# Refining an antibody Fv against the ITK SH2 domain

The Fv covers a surface of the human ITK/TSK kinase SH2 domain made of a basic pocket, an exposed strand edge and the loops beside them.

Target sequence: WYNKSISRDKAEKLLLDTGKEGAFMVRDSRTAGTYTVSVFTKAVVSENNPCIKHYHIKETNDNPKRYYVAEKYVFDSIPLLINYHQHNGGGLVTRLRYPV

Starting Fv: VH: QVQLVQSGAEVKKPGASVKVSCKASGYTFTDHFMNWVRQATGQGLEWMGWMDPRDGETGYAQKFQGRVTMTRNTSISTAYMELSSLRSEDTAVYYCARDKGGAVSEDEDNEDVWGQGTTVTVSS VL: QSVLTQPPSVSAAPGQKVTISCSGSSSNIGSRPVYWYQQLPGTAPKLLIYSSNKRPSGIPDRFSGSKSGTSATLGITGLQTGDEADYYCGTYDTSSNNTPVFGGGTKLTVL

Backbone model:
């Protein structure tokens, strides 16, 4: 599920082309050493049905640092974060179902 | 416009229960956790618990464990907080508040939303 | 006893500057982002600062936030009589399974 050096626009195209609810990837953010989870959803809150949500993976100020997308669910590693959100919504728009 | 509208003031006797409602509008109700916070007269804010509207999962502050139940009805975008075995110390204003610590997409603002508050008075 | 410690009151004249401190620990302020709320009498709390130093849309820039180590500070410049309110800091506490915690509040009086 990790796509190194992919742009936001290319990530969106790949995810839209799947047509699958919960299709997702982790990609590099614009800030070096940080990451973004991008996920496709058909759950529409506006007039345009398909939508890509881009969640920055945040870091605590701990040593060693920990990782999260929602303040309530904090993990020791990005693989653990992804595994949790594959099985639980955890505040995301949808579960991370299909790695791209 | 994003809005949380709570049910009206309640007067209860010790030992009774109260159920406060919180109707959401202007956003997708299931996208954000709901917190419940109370404030006794002249006192600070006290967090009671959170509820995930998507699946009904909750987490309660230890002080309220066993007395509080937080639920929702997604078809009418409404959250509920029920507090049982009421005591005079439970006299407070009860707020629902949309969780601001949730997952926020790059294109979304981190909006702060609180209900107007529900006064619950417990008197003998 | 609040997890986060604030002075119970502060005061200053209109046009002056005040700061409100918030003291915590490595499990809360030292690890997690800090929020500040304004509560005018008889109203719900209103968010002034999020992510320790950012303002929501509609909050004037005379409100500022910072944090260092296990402490956070709300700064208010150009004080107005309408700023008389209670001010609360808040964050998440990792030792309590990432639950919200609040300061005890600071009453600001504008003389």
């Amino acid at each position: 599920w990790y796509n190194k050096s992919i742009s936001r626009d290319k990530a969106e195209k790949l995810l839209l082309d799947t047509g699958k609810e919960g299709a997702f990837m982790v990609r590099d953010s614009r800030t070096a050493g940080t990451y973004t989870v991008s996920v496709f959803t058909k759950a529409v809150v506006s007039e345009n049905n398909p939508c890509i949500k881009h969640y920055h993976i945040k870091e605590t100020n701990d040593n060693p640092k920990r990782y999260y997308v929602a303040e309530k669910y904090v993990f020791d590693s990005i693989p653990l974060l992804i595994n949790y959100h594959q099985h639980n919504g955890g505040g995301l728009v949808t579960r991370l179902r299909y790695p791209v | 416009q994003v809005q949380l509208v709570q049910s009206g003031a309640e007067v209860k006797k010790p030992g009774a229960s109260v159920k406060v409602s919180c109707k959401a509008s202007g956003y997708t109700f299931t996208d954000h956790f709901m917190n419940w916070v109370r404030q006794a007269t002249g006192q600070g804010l006290e967090w009671m618990g959170w509820m995930d509207p998507r699946d009904g999962e909750t987490g309660y502050a230890q002080k309220f464990q066993g007395r509080v139940t937080m639920t929702r009805n997604t078809s009418i975008s409404t959250a509920y907080m029920e507090l049982s075995s009421l005591r005079s110390e439970d006299t407070a204003v009860y707020y629902c508040a949309r969780d601001k610590g949730g997952a926020v997409s790059e294109d979304e603002d981190n909006e702060d939303v609180w209900g107007q508050g529900t006064t619950v008075t417990v008197s003998s | 006893q609040s997890v986060l410690t604030q002075p119970p009151s502060v005061s200053a004249a209109p046009g002056q500057k005040v700061t409100i401190s918030c003291s915590g620990s490595s499990s809360n302020i030292g690890s997690r982002p800090v929020y500040w709320y304004q509560q005018l009498p008889g109203t719900a709390p209103k968010l002034l600062i999020y992510s320790s130093n950012k303002r929501p849309s509609g909050i004037p820039d005379r409100f500022s936030g910072s944090k260092s180590g296990t402490s956070a500070t709300l700064g208010i410049t150009g004080l107005q009589t309408g700023d008389e309110a209670d001010y609360y800091c808040g964050t998440y506490d990792t030792s309590s399974n990432n639950t919200p915690v609040f300061g005890g509040g600071t009453k600001l009086t504008v003389l």

Numbering runs sequentially along each chain. Binder residues are marked heavy-chain or light-chain, and their partners belong to the target. CDR-H3 follows the target's K53–H56 strand toward R8 and R27, while the other heavy-chain loops and the light chain surround target E71–V74. All structures and outcomes here are computer predictions, not measurements.

Each candidate is built on and compared with the parent sequence, the best design so far.

## Candidate 1

Heavy-chain V104A, S105D and E108Y come with light-chain R32N. The valine grazes the strand, the serine hydrogen-bonds to H54's backbone, and the glutamate and arginine form salt bridges with K53 and E71, respectively. The candidate ranks far lower. No reliable pose emerges, perhaps because both charge pairs are gone.

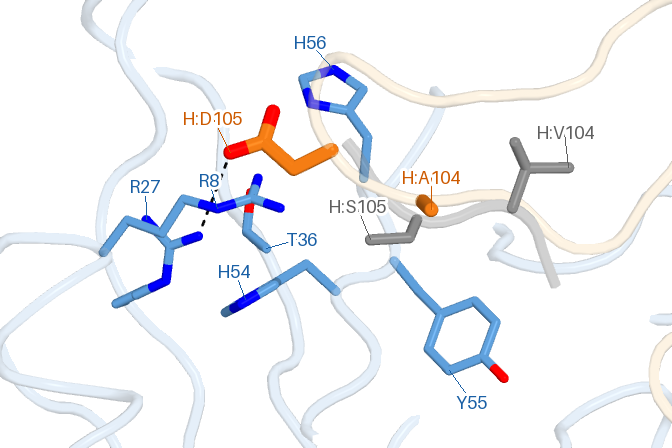
Heavy-chain S105D and V104A are overlaid near target R8, R27 and H54, with old side chains gray, new ones orange and target residues blue. Only one of the repeated predictions is pictured each time, with dashes for its possible hydrogen bonds; a bond that most other predictions lack is treated as absent in the text.

## Candidate 2

Heavy-chain F33Y and R54S alter a ring resting against K72, Y73 and G91 and an arginine touching V93 and L92's backbone. The pair is predicted to be strongly deleterious. The Fv's placement becomes uncertain, so contacts cannot assign blame.

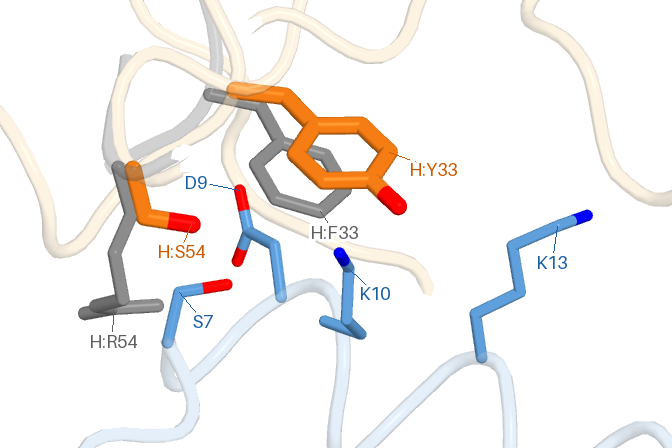
Heavy-chain F33Y and R54S are superimposed near target S7, D9, K10 and K13.

## Candidate 3

Heavy-chain S105Y replaces the serine at K53 and H54, and light-chain N98D the asparagine against K72 and V74. This is probably a poorer predicted binder. The tyrosine meets K53 and Y55 and the aspartate bonds to Y73, but the pose shifts. Losing the serine's hydrogen bond and some packing by heavy-chain F33 and W50 may outweigh those gains.

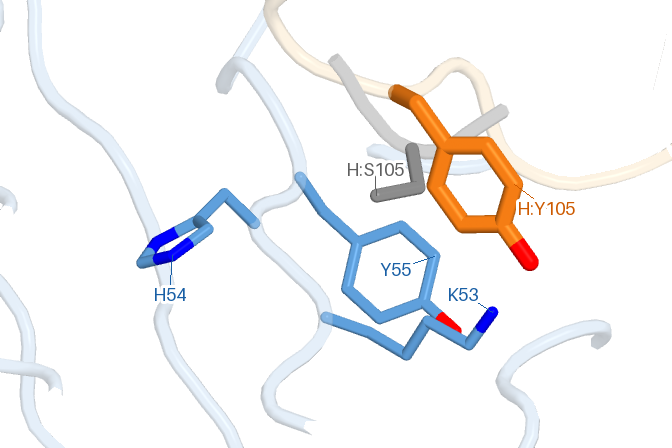
Heavy-chain S105Y is shown with target K53, H54 and Y55.

## Candidate 4

Heavy-chain T28L and light-chain P33R change marginal contacts: the threonine skims V45, the proline Y68 and E71. The modelled interface improves, and this becomes the parent sequence. Leucine now packs against V45, a plausible hydrophobic gain, while arginine lies against K58 despite their like charges. Neither substitution is isolated.

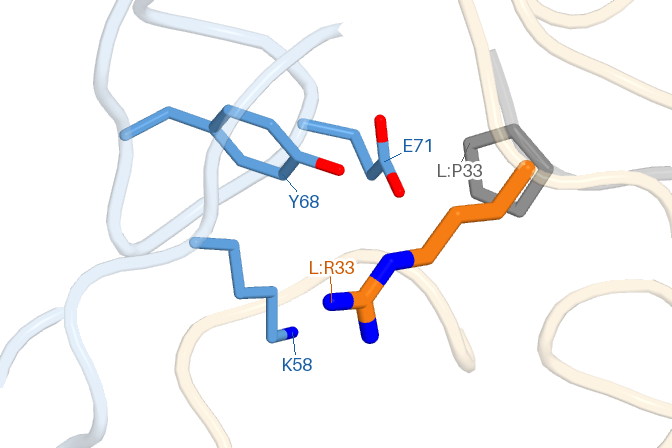
Light-chain P33R appears with target K58, Y68 and E71.

## Candidate 5

Light-chain R33F and N98Y put rings in place of the arginine at K58 and the asparagine now hydrogen-bonded to K72's backbone. The combination is computed to be highly unfavorable. With no dependable pose, crowding at K72 is only a guess.

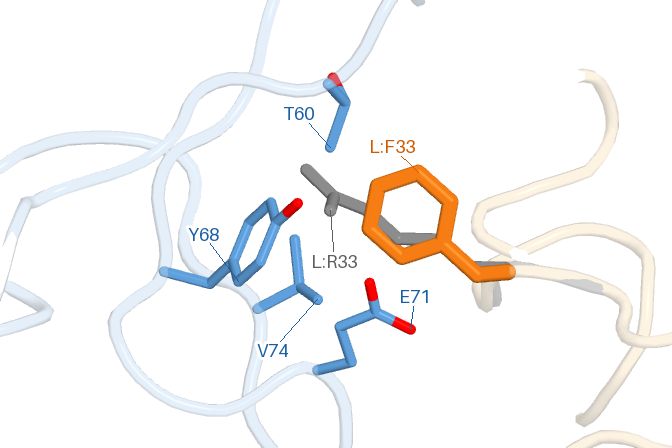
An overlay shows light-chain R33F by target T60, Y68, E71 and V74.

## Candidate 6

Heavy-chain R54I, E106D and E108M accompany light-chain S31H. The arginine bonds to the L92–V93 backbone, the glutamates pair with R8, R27 and K53, and the serine bonds to N61 and D62. The result is a much poorer predicted binder. It has no convincing pose, possibly because so many polar contacts change together.

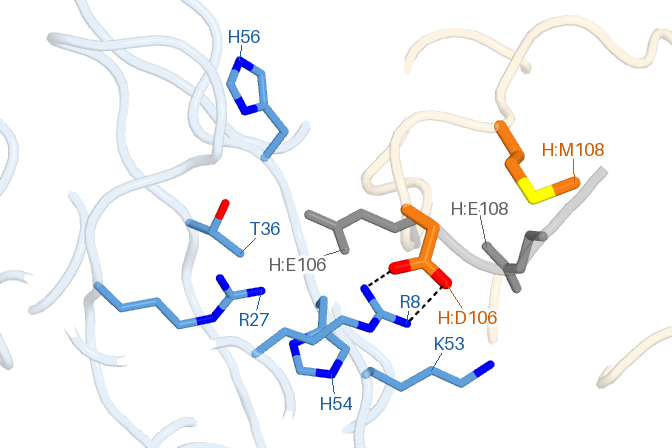
Heavy-chain E106D and E108M are drawn with target R8, R27 and K53.

## Candidate 7

Heavy-chain L28T removes the leucine on V45, and light-chain N98F the amide bonded to K72. The candidate ranks lower. Threonine finds no lasting partner, and phenylalanine lands on L16 and C51 in a different pose, suggesting that the amide helps orient the Fv.

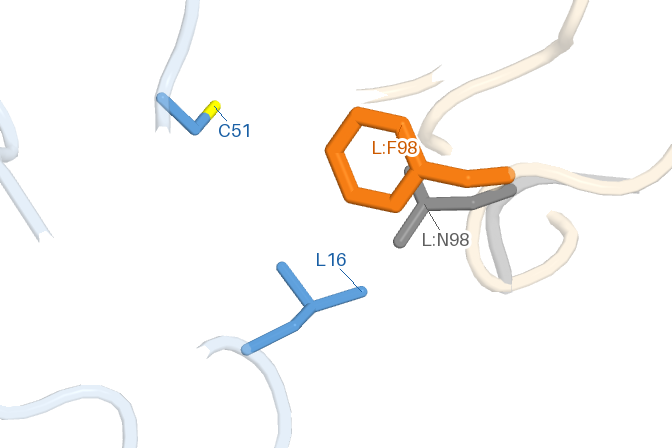
Light-chain N98F is overlaid beside target L16 and C51.

## Candidate 8

Light-chain S31Y and R33K change the serine bonded to N61 and D62 and the arginine against K58. The modelled interface deteriorates sharply. No pose is trustworthy; tyrosine's bulk is a suspect, though lysine may contribute.

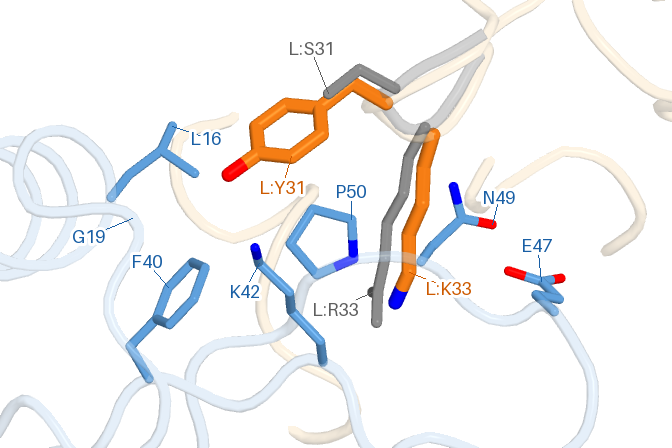
Light-chain S31Y and R33K are superimposed near target L16, F40, K42 and E47.

## Candidate 9

Heavy-chain E106L removes the acid at R8 and R27, while light-chain S31Q, R33W and N98M alter contacts with N61–D62, K58 and K72. Together they are predicted to be severely deleterious. The pose is unresolved, perhaps because three polar side chains turn hydrophobic at a charged surface.

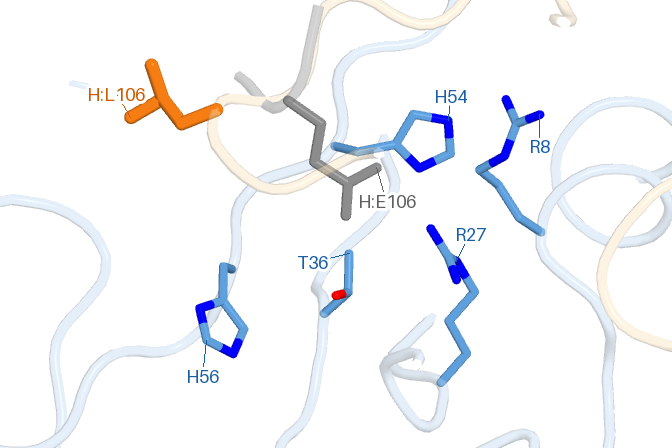
Heavy-chain E106L appears with target R8, R27, T36 and H54.

## Candidate 10

Heavy-chain F33S removes the ring on K72, Y73 and G91, and light-chain R32W the salt bridge to E71. This ranks far lower. The Fv cannot be placed reliably, plausibly because both chains lose a hold on the same target loop.

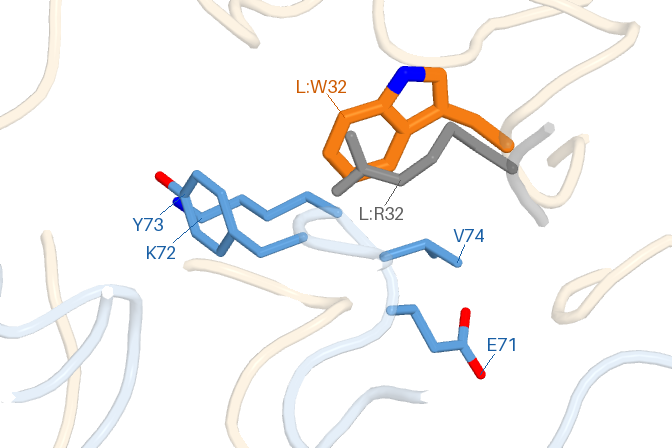
An overlay shows light-chain R32W with target E71–V74.

## Candidate 11

Heavy-chain A103W enlarges the alanine against Y55 and V69, and light-chain N97Q changes a residue whose backbone bonds to K72. The pair is computed to be unfavorable. Tryptophan spreads over V45, N49, K53 and Y55, while glutamine only grazes K72. The indole probably displaces CDR-H3, which loses hydrogen bonds to E71 and H54.

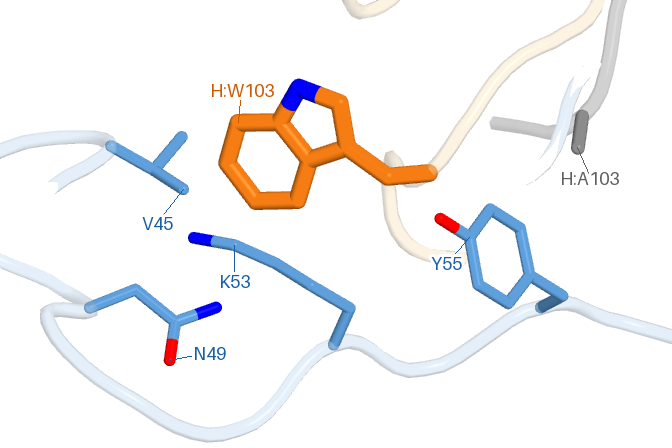
Heavy-chain A103W is overlaid among target V45, N49, K53 and Y55.

## Candidate 12

Heavy-chain D31Y and D107V remove salt bridges to K53 and R8. They are predicted to be neutral, and the parent sequence stays. In a shifted pose, tyrosine contacts V44 and V93 and hydrogen-bonds to K53, while valine has no steady partner. New packing may offset the lost charge pairs.

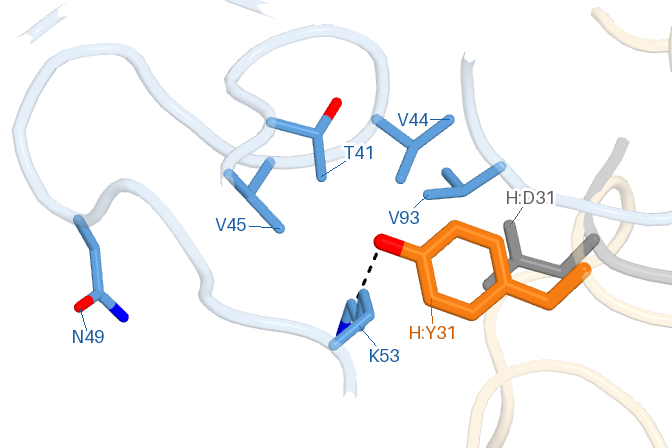
Heavy-chain D31Y is shown with target V44, K53 and V93.

## Candidate 13

Heavy-chain W50Q and E57D shrink the residues resting on K72 and hydrogen-bonding to Y73. The candidate ranks about level and is not kept. Both new side chains merely brush those partners, so the original contacts may be dispensable or compensated elsewhere.

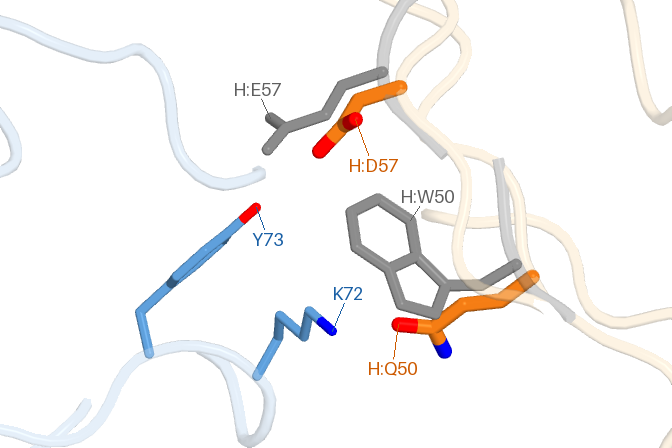
Heavy-chain W50Q and E57D appear beside target K72 and Y73.

## Candidate 14

Heavy-chain E106N neutralizes the glutamate engaging R8, R27 and H54, and light-chain N97W replaces the residue backbone-bonded to K72. Predicted binding is essentially unchanged, and the parent sequence stands. Both newcomers make only glancing contact. The pose shifts and heavy-chain V104 takes over backbone pairing with H54, which may compensate.

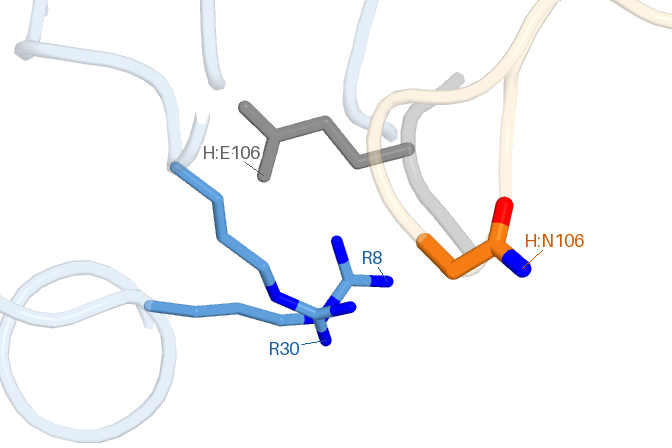
Heavy-chain E106N is superimposed near target R8 and R30.

## Candidate 15

Heavy-chain L28T and A103V change the leucine on V45 and the alanine on Y55 and V69. The modelled interface deteriorates greatly. Both positions lose their packing as the pose shifts, and valine's backbone bonds to H56. A branched side chain may not fit the alanine's niche.

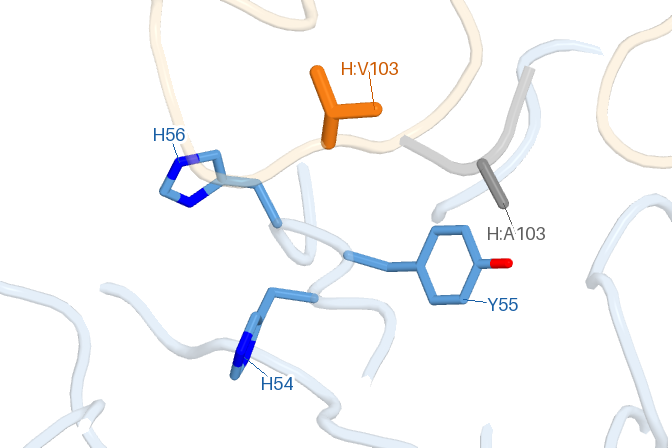
An overlay shows heavy-chain A103V along target H54–H56.

## Candidate 16

Heavy-chain D55W and V104I replace an aspartate without a steady partner and a valine skimming H54 and Y55. This is a better predicted binder and becomes the parent sequence. Tryptophan covers G89 and T94 and hydrogen-bonds to L92's backbone, while isoleucine remains marginal. The indole's flat face and NH seem suited to this glycine-rich loop, though neither substitution is tested alone.

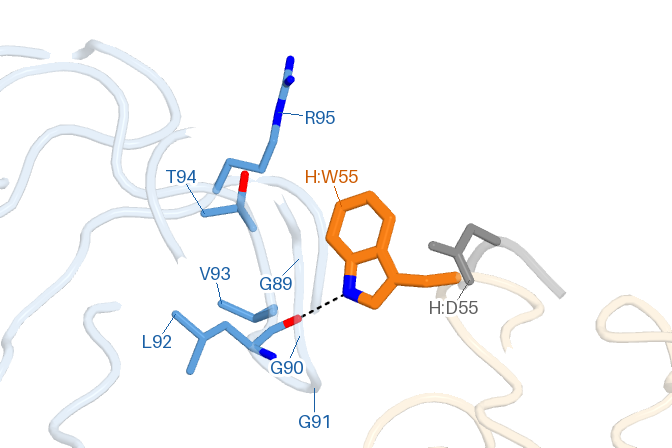
Heavy-chain D55W is drawn with target G89–R95.

## Candidate 17

Light-chain R32G, R33F, Y92Q and P100Y replace the arginines at E71 and K58, a tyrosine on E71 and a proline lacking steady contact. The set is predicted to be neutral and is not retained. Phenylalanine packs against T60, Y68, E71 and V74 and glutamine bonds to E71, perhaps balancing the lost salt bridge.

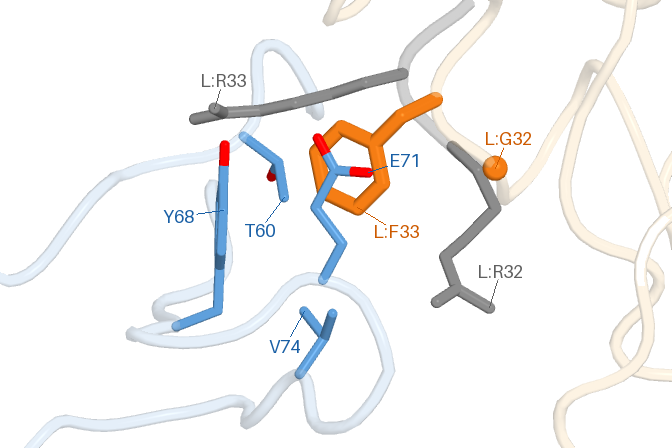
Light-chain R33F and R32G are overlaid near target T60, Y68, E71 and V74.

## Candidate 18

Light-chain R33F, Y92Q and P100Y recur, again altering contacts with K58 and E71, now alongside heavy-chain T58I at a position without steady contact. The candidate ranks slightly higher and becomes the parent sequence. Phenylalanine covers T60, Y68 and E71, glutamine rests on K72, and the other two make little or no contact. Aromatic packing may help. Light-chain R32 is kept but lies near like-charged R66, so the contrast with candidate 17 has no clear explanation.

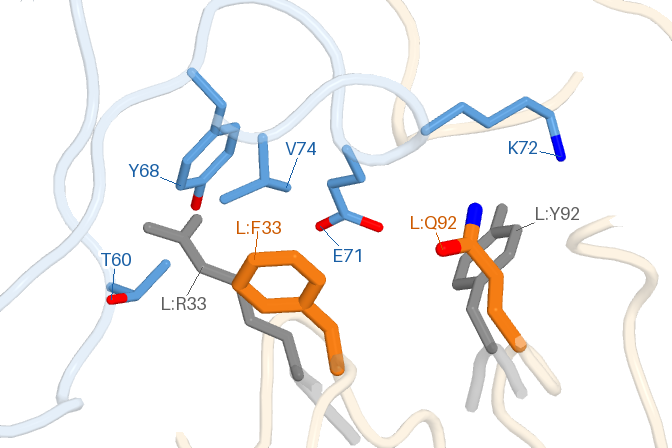
Light-chain R33F and Y92Q are superimposed by target T60, Y68, E71 and K72.

## Candidate 19

Heavy-chain S105E and light-chain Y35R replace residues hydrogen-bonded to H54's backbone and to E71. The pair is computed to be very unfavorable. Salt bridges form with K53 and E71, so the contacts do not readily explain so large a drop; the original hydrogen bonds may suit these sites better.

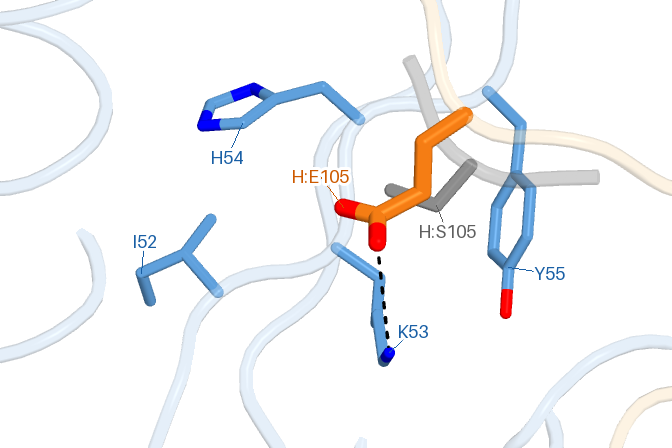
Heavy-chain S105E appears along target I52–Y55.

## The final design and its interface

Candidate 18 is the overall best and a far better predicted binder than the start. It carries heavy-chain T28L, D55W, T58I and V104I with light-chain R33F, Y92Q and P100Y.

Final Fv: VH: QVQLVQSGAEVKKPGASVKVSCKASGYLFTDHFMNWVRQATGQGLEWMGWMDPRWGEIGYAQKFQGRVTMTRNTSISTAYMELSSLRSEDTAVYYCARDKGGAISEDEDNEDVWGQGTTVTVSS VL: QSVLTQPPSVSAAPGQKVTISCSGSSSNIGSRFVYWYQQLPGTAPKLLIYSSNKRPSGIPDRFSGSKSGTSATLGITGLQTGDEADYYCGTQDTSSNNTYVFGGGTKLTVL

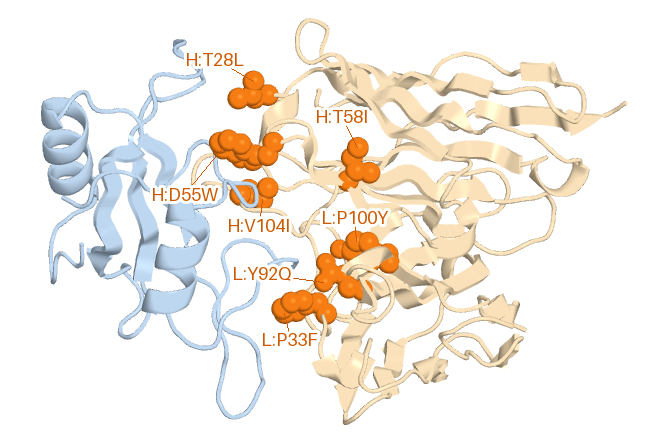
The final complex shows the target in pale blue and the binder in pale orange, with substituted side chains as orange spheres.

Because substitutions always come in groups, preferences at single positions are inferences. The predictions favor a CDR-H3 fitted closely to the target strand, with small heavy-chain A103 against Y55 and V69 and heavy-chain S105 bonded to H54's backbone. Heavy-chain D31, E106 and D107 complement target K53 and R8, although each acid can be replaced in some combination without predicted cost.

Around that core, the predictions favor aromatics on the target's loops: heavy-chain F33 on K72 and G91, heavy-chain W55 on G89–R95, light-chain F33 on T60 and Y68, and light-chain Y35 at E71. They argue against enlarging heavy-chain A103 or S105, replacing light-chain S31 or N98, and trading the hydrogen bonds of heavy-chain S105 and light-chain Y35 for salt bridges.